Researcher: How does a nanobody grip a site where aromatic rings, which favor burial, lie among acidic side chains, which need water or a polar partner? The target is the bacterial transcriptional regulator WhiB.

Target sequence: MDWRHQASCREEDPELFFPIGNTGPALLQIEEAKAVCRRCPVMEHCLQWALESGQNDGVWGGLSEDERRSLKRRAARNRSRSAA

Starting nanobody, numbered sequentially along its chain: QVQLQESGGGLVQPGGSLRLSCSASGSTSSINKMGWYRQALGKQRELVANIRSNGRTKYIDSVKGRFTISRDNAKNMVYLQMNSLKPEDTAVYFCNAEKYRGAFTFPEDNYWGQGTQVTVSS

Here is the predicted structure of the unmutated complex.
Amino acid sequence: MDWRHQASCREEDPELFFPIGNTGPALLQIEEAKAVCRRCPVMEHCLQWALESGQNDGVWGGLSEDERRSLKRRAARNRSRSAA
Amino acid sequence: QVQLQESGGGLVQPGGSLRLSCSASGSTSSINKMGWYRQALGKQRELVANIRSNGRTKYIDSVKGRFTISRDNAKNMVYLQMNSLKPEDTAVYFCNAEKYRGAFTFPEDNYWGQGTQVTVSS
Repeated sequence: MDWRHQASCREEDPELFFPIGNTGPALLQIEEAKAVCRRCPVMEHCLQWALESGQNDGVWGGLSEDERRSLKRRAARNRSRSAA
Repeated sequence: QVQLQESGGGLVQPGGSLRLSCSASGSTSSINKMGWYRQALGKQRELVANIRSNGRTKYIDSVKGRFTISRDNAKNMVYLQMNSLKPEDTAVYFCNAEKYRGAFTFPEDNYWGQGTQVTVSS
């Protein structure tokens, strides 16, 4: 079953999830998009998929693109420490 | 259900310019992202640039500062202005259009043109 068919964001304007920039209006748009994700039954699956598939742009699984980039950098740092 | 027609390809000298155009027809409401990909001989198709209906753009590093993507939503057109062309830009350039449902696009919502050849050679 394709889990994307259960996503709450399908009922929203697609552009909500792809804000331009990272200033005041874009921050408000990001919070609105996150609110849609928080009521989505597949939010956690969506986030894992976005991280694994390299979705660099947009709000996915309740996290902004900047937040996902930070998670990837933290994970890479932890792997470097573990690979001694 | 969406048909894409490219134009503007051709032969140009290094340092020259070309402007690619692509028109979309058919069921064109809700086309959220349009863009250009290219495929050089013996290589895989790669993104060049895309633009969303809200104006958000993305370029690969090798074309930043030289290529500009733009879009006319009312006419369902996308354009690629290519300046300072180099031999490595030689490829078939394909127009792409995608409809989105929320944050996702599905295979049946992804459309491609037939391609236009761009050749940069002295």

Modeller: Every structure and binding outcome here comes from a computed prediction of the interface, not a measurement. At the start, the binder's CDR1 and CDR2 loops bring polar and basic side chains to target E15, D57 and E65. CDR3 lies against a largely hydrophobic surface that includes target W3, F17, F18 and W60. Each trial edits the incumbent, the best design so far, and is compared with it.

Researcher: What does R56H+F104E do?

Modeller: Predicted affinity falls sharply. In CDR2, binder R56 forms salt bridges with target D57 and E65, while F104 in CDR3 nestles among target W3, W49 and W60. Histidine is mostly neutral and glutamate is costly to bury, so either edit could be responsible. The variant has no reliable placement from which to read new contacts.

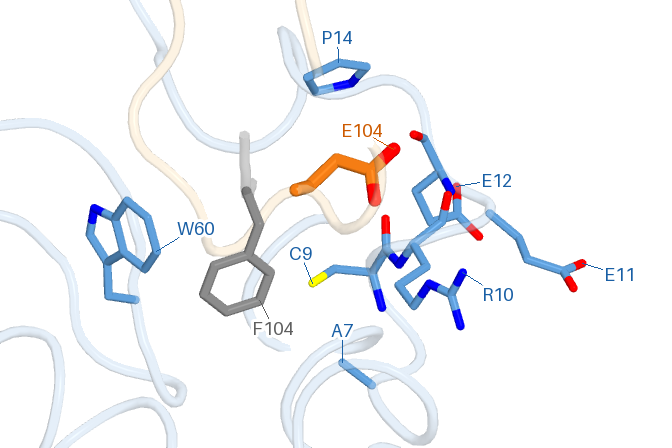
F104E is shown with the old side chain in gray, the new in orange, and target residues including C9, R10 and W60 in blue. Each close-up shows one of several predicted models, with close polar atoms joined by dashes; the text counts only contacts that most of the models share.

Researcher: And F104P alone?

Modeller: It is predicted to bind far worse, and its position on the target is uncertain. Proline removes the ring that meets the target's tryptophans and also restricts the backbone, so lost packing and a distorted loop are both plausible causes.

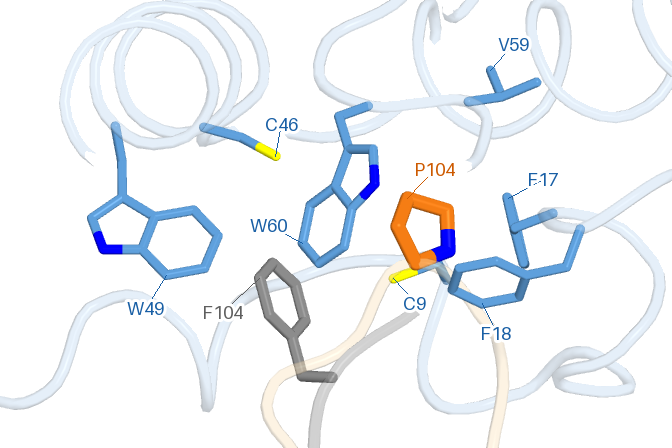
F104P is laid onto the earlier design's pose, near target C9, W49 and W60.

Researcher: What about R52M in CDR2?

Modeller: That ranks far lower. Binder R52 rests against target E15 and F18 and forms a salt bridge with E15. Methionine keeps a long, flexible chain but has no charge, which suggests that the ion pair matters, although no dependable complex emerges to confirm it.

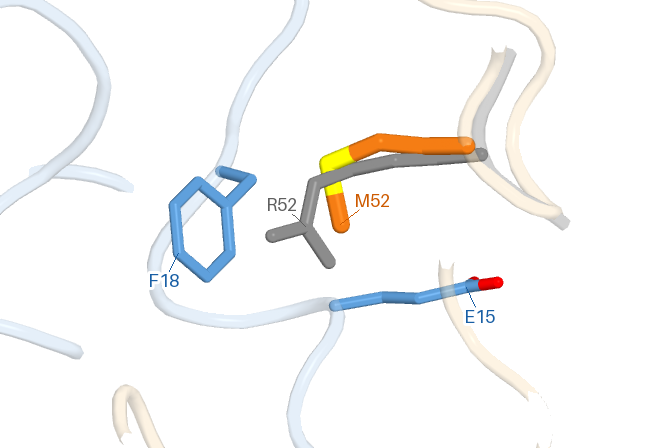
R52M is shown beside target E15 and F18.

Researcher: How does N54L fare in the same loop?

Modeller: Predicted affinity decreases. Binder N54 hydrogen-bonds to target E15 and the backbone of F18, and touches I20. Leucine cannot make those bonds and only leans on E15. Binder S53 gains hydrogen bonds to E15, but binder R52 and K58 lose their salt bridges to target E15 and D57, so the cost seems to spread through the polar network.

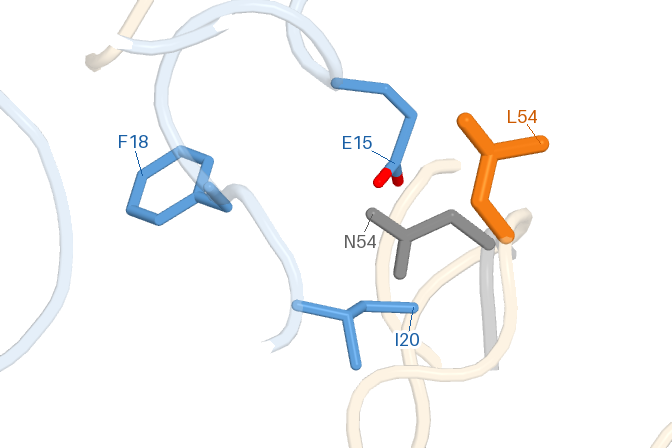
N54L appears with target E15, F18 and I20.

Researcher: What happens with A103I in CDR3?

Modeller: Predicted affinity rises, and this becomes the incumbent. The alanine contacts target F17, F18 and W60. Isoleucine keeps these and also reaches target C9, G58 and V59. Filling more of this hydrophobic pocket probably outweighs the contact that binder F104 loses with target W49.

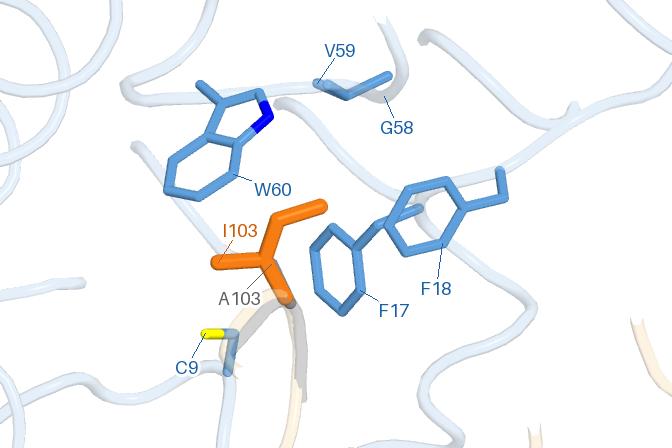
A103I is shown among target C9, F17, F18, G58, V59 and W60.

Researcher: With I103 carried forward, what does F104M do?

Modeller: It is predicted to impair binding greatly. Methionine keeps contact with target W3, R4 and C9 and adds A7 and R10, but leaves W60. Elsewhere, binder N32 and R52 lose their bonds to target E15, though binder S53 and G102 gain hydrogen bonds. A flexible hydrophobic chain apparently cannot replace the flat aromatic ring.

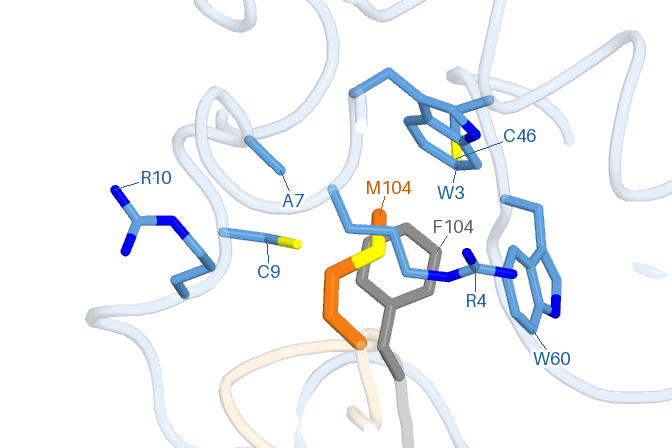
F104M is shown with target residues including W3, R4, C9 and W60.

Researcher: And N32F+F104P?

Modeller: The pair ranks far lower, with no trustworthy bound arrangement. Binder N32 in CDR1 touches target P14 and hydrogen-bonds to E15, a bond that a phenylalanine side chain cannot make. Since F104P alone is already very damaging in the starting design, the effect of N32F remains unknown.

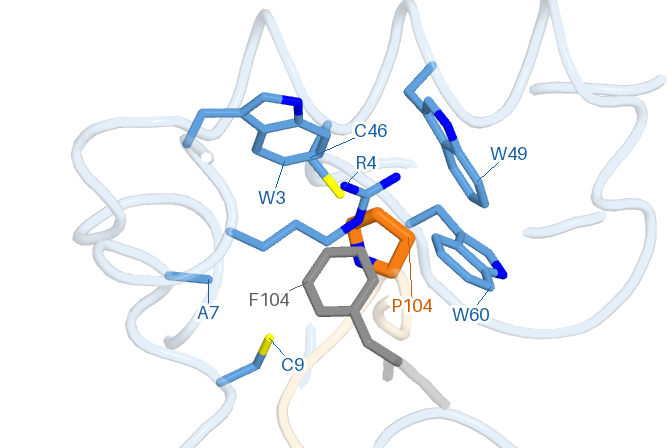
F104P appears near target W3, R4, W49 and W60.

Researcher: What does G102F do in CDR3?

Modeller: Predicted affinity falls steeply. Binder G102 only grazes target C9, R10, E12, P14 and F17. There may be no room for a ring, or the loop may need glycine's backbone freedom. The variant's placement is too uncertain to distinguish these explanations.

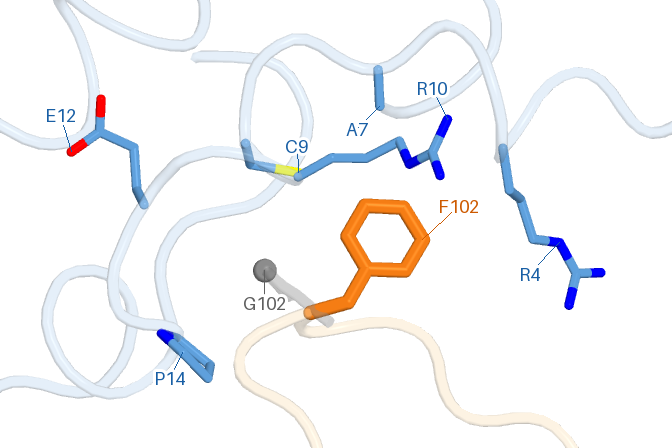
G102F is shown near target C9, R10, E12 and P14.

Researcher: How about S30R+Y100E?

Modeller: This variant is predicted to bind worse. Binder position 30, in CDR1, makes no lasting target contact with either side chain. In CDR3, Y100 lies against target P14 and F18, whereas glutamate keeps only P14 and brings negative charge near target E15. Hydrogen bonds to E15 rearrange, and binder I103 loses touch with target G58. Repulsion is a reasonable explanation, but the trial does not separate the edits.

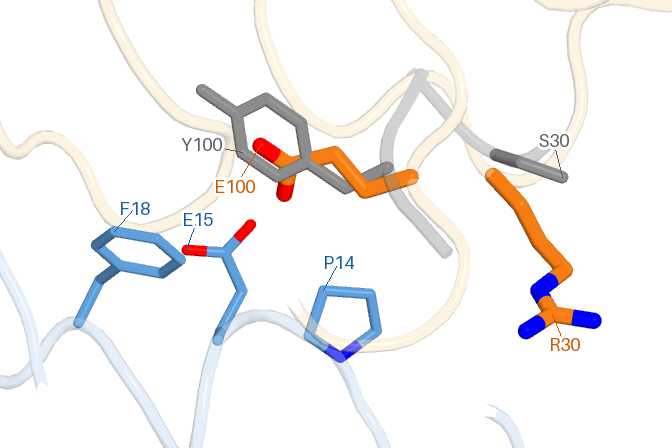
S30R+Y100E is shown with target P14, E15 and F18.

Researcher: What comes of N32L+I103S?

Modeller: A large decrease in predicted affinity. Leucine cannot keep binder N32's hydrogen bond to target E15, and serine puts a small polar group where I103 meets the target's aromatic rings. Either could contribute, and the new contacts cannot be modelled with confidence.

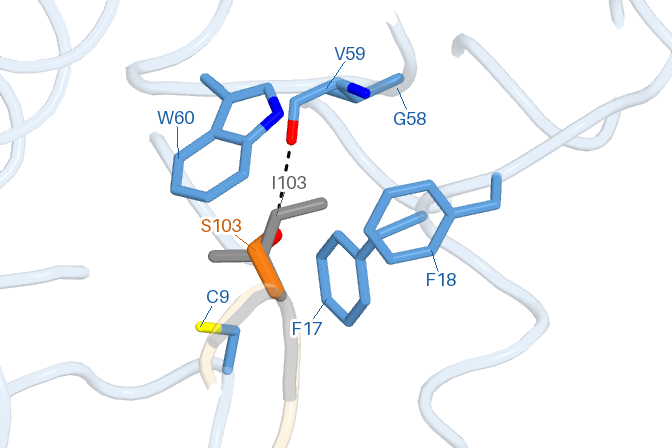
I103S appears among target residues including F17, F18 and W60.

Researcher: And Y100N+I103V?

Modeller: It ranks higher and becomes the incumbent, so both edits carry forward. Binder N100 keeps target P14 but gives up F18. Binder V103 holds target F17, F18 and W60 while releasing C9, G58 and V59. These reduced contacts do not explain the gain, and neither edit can be credited alone.

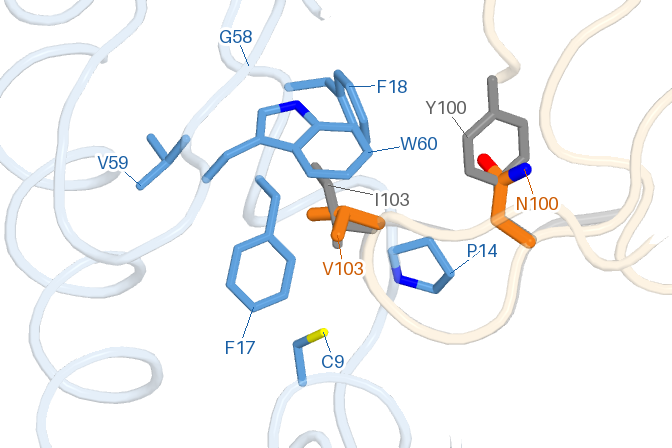
Y100N+I103V is shown with target residues including P14, F17, F18 and W60.

Researcher: What does V103S do from there?

Modeller: It is predicted to bind much worse. Serine still touches target F18 and W60 and adds a hydrogen bond to the backbone of V59, but loses F17. That bond probably fails to repay the lost hydrophobic packing and the cost of taking a hydroxyl out of water.

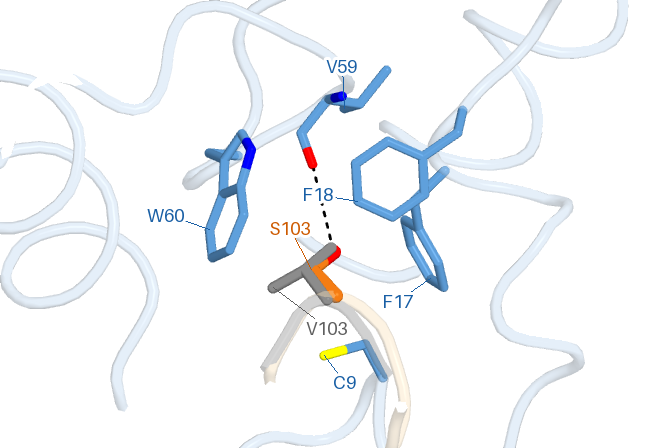
V103S is shown beside target F17, F18, V59 and W60.

Researcher: And V103H?

Modeller: Predicted affinity falls. Histidine keeps target F17 and W60, adds C9 and hydrogen-bonds to the V59 backbone, but loses F18. Like serine, it gains a polar bond while giving up an aromatic neighbor, which suggests that this pocket prefers an aliphatic side chain.

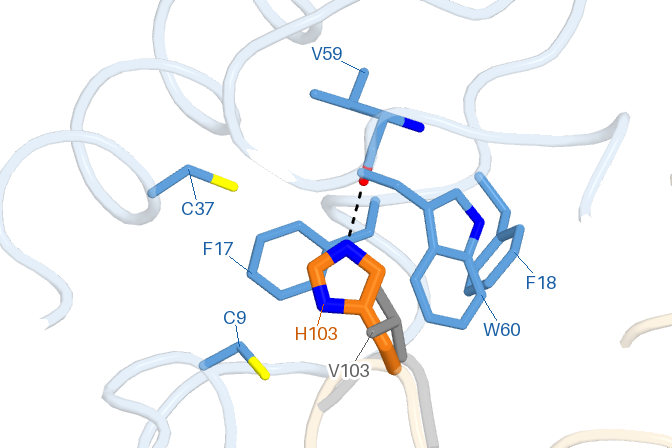
V103H appears with target C9, F17, F18, V59 and W60.

Researcher: What about R52H+R101D?

Modeller: Together they are predicted to impair binding severely. Binder R101 in CDR3 sits near the like charge of target R10, so aspartate might seem a good match, but histidine at binder position 52 probably forfeits the salt bridge to target E15. That would echo R52M, though with paired edits and no settled complex the cause stays open.

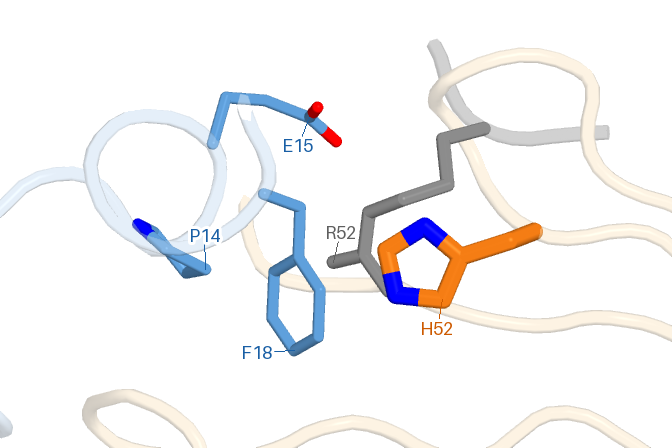
R52H is shown near target P14, E15 and F18.

Researcher: How does R56Q fare?

Modeller: It ranks far lower. Binder R56 pairs with target D57 and E65, hydrogen-bonds to the backbone of P19, and lies against F18 and I20. Glutamine retains only the I20 contact. Binder R52 also loses packing against target E15, while binder V103 gains target C9. Arginine's reach and charge both appear useful here.

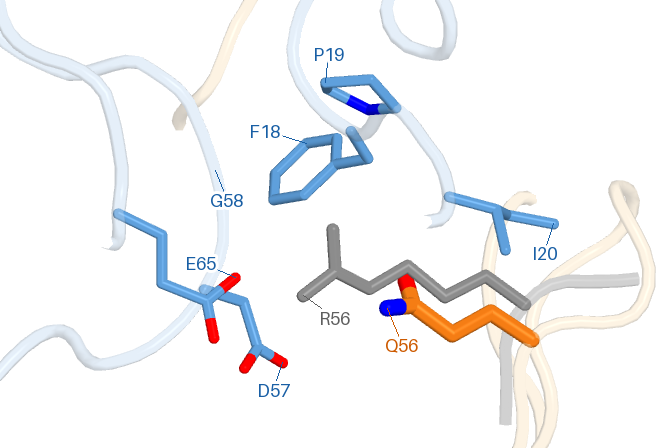
R56Q is shown with target F18, P19, I20, D57 and E65.

Researcher: What does R101L do?

Modeller: Predicted affinity is essentially unchanged, so the incumbent stays. Leucine removes the like charge near target R10 and rests against that residue instead. Perhaps water already screens the repulsion, leaving little to gain.

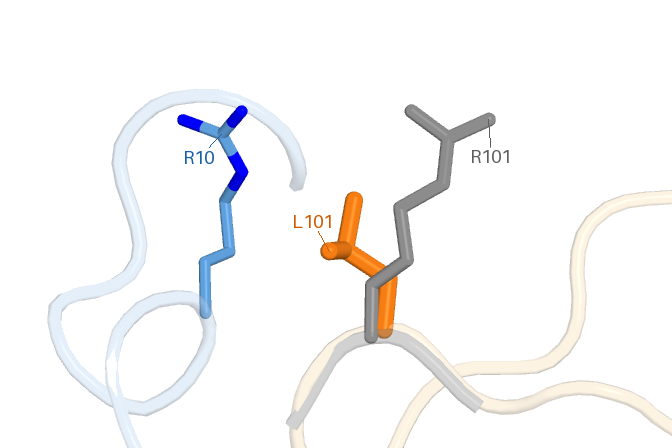
R101L appears beside target R10.

Researcher: Which design is best overall?

Modeller: The one carrying Y100N+A103V relative to the start. It ranks far higher than the starting nanobody, and its interface is predicted with confidence.

Final sequence: QVQLQESGGGLVQPGGSLRLSCSASGSTSSINKMGWYRQALGKQRELVANIRSNGRTKYIDSVKGRFTISRDNAKNMVYLQMNSLKPEDTAVYFCNAEKNRGVFTFPEDNYWGQGTQVTVSS

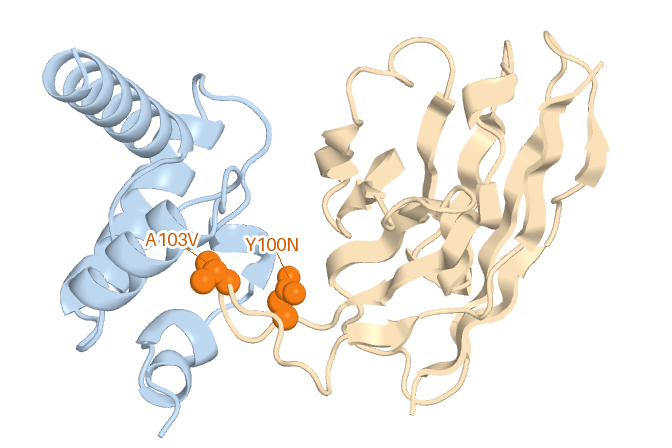
The whole final complex is shown with the target in pale blue, the binder in pale orange, and the side chains changed by Y100N+A103V as orange spheres.

Researcher: So what does this target want from a binder?

Modeller: The predictions favor a polar network beside a hydrophobic anchor. In CDR2, they favor arginine at 52 for target E15, arginine at 56 for target D57 and E65, and a hydrogen-bonding asparagine at 54. Binder N32 and K58 join that network, although no trial isolates their contributions.

In CDR3, they favor phenylalanine at 104 among the target's tryptophans, and valine or isoleucine at 103 against target F17, F18 and W60. Binder position 100 accepts asparagine, at least alongside V103, and 101 tolerates arginine or leucine.

They argue against removing the CDR2 arginines, putting leucine at binder position 54, replacing G102 with a bulky ring, placing polar groups at 103, or exchanging F104 for methionine or proline. More tentatively, they disfavor an acidic side chain facing target E15.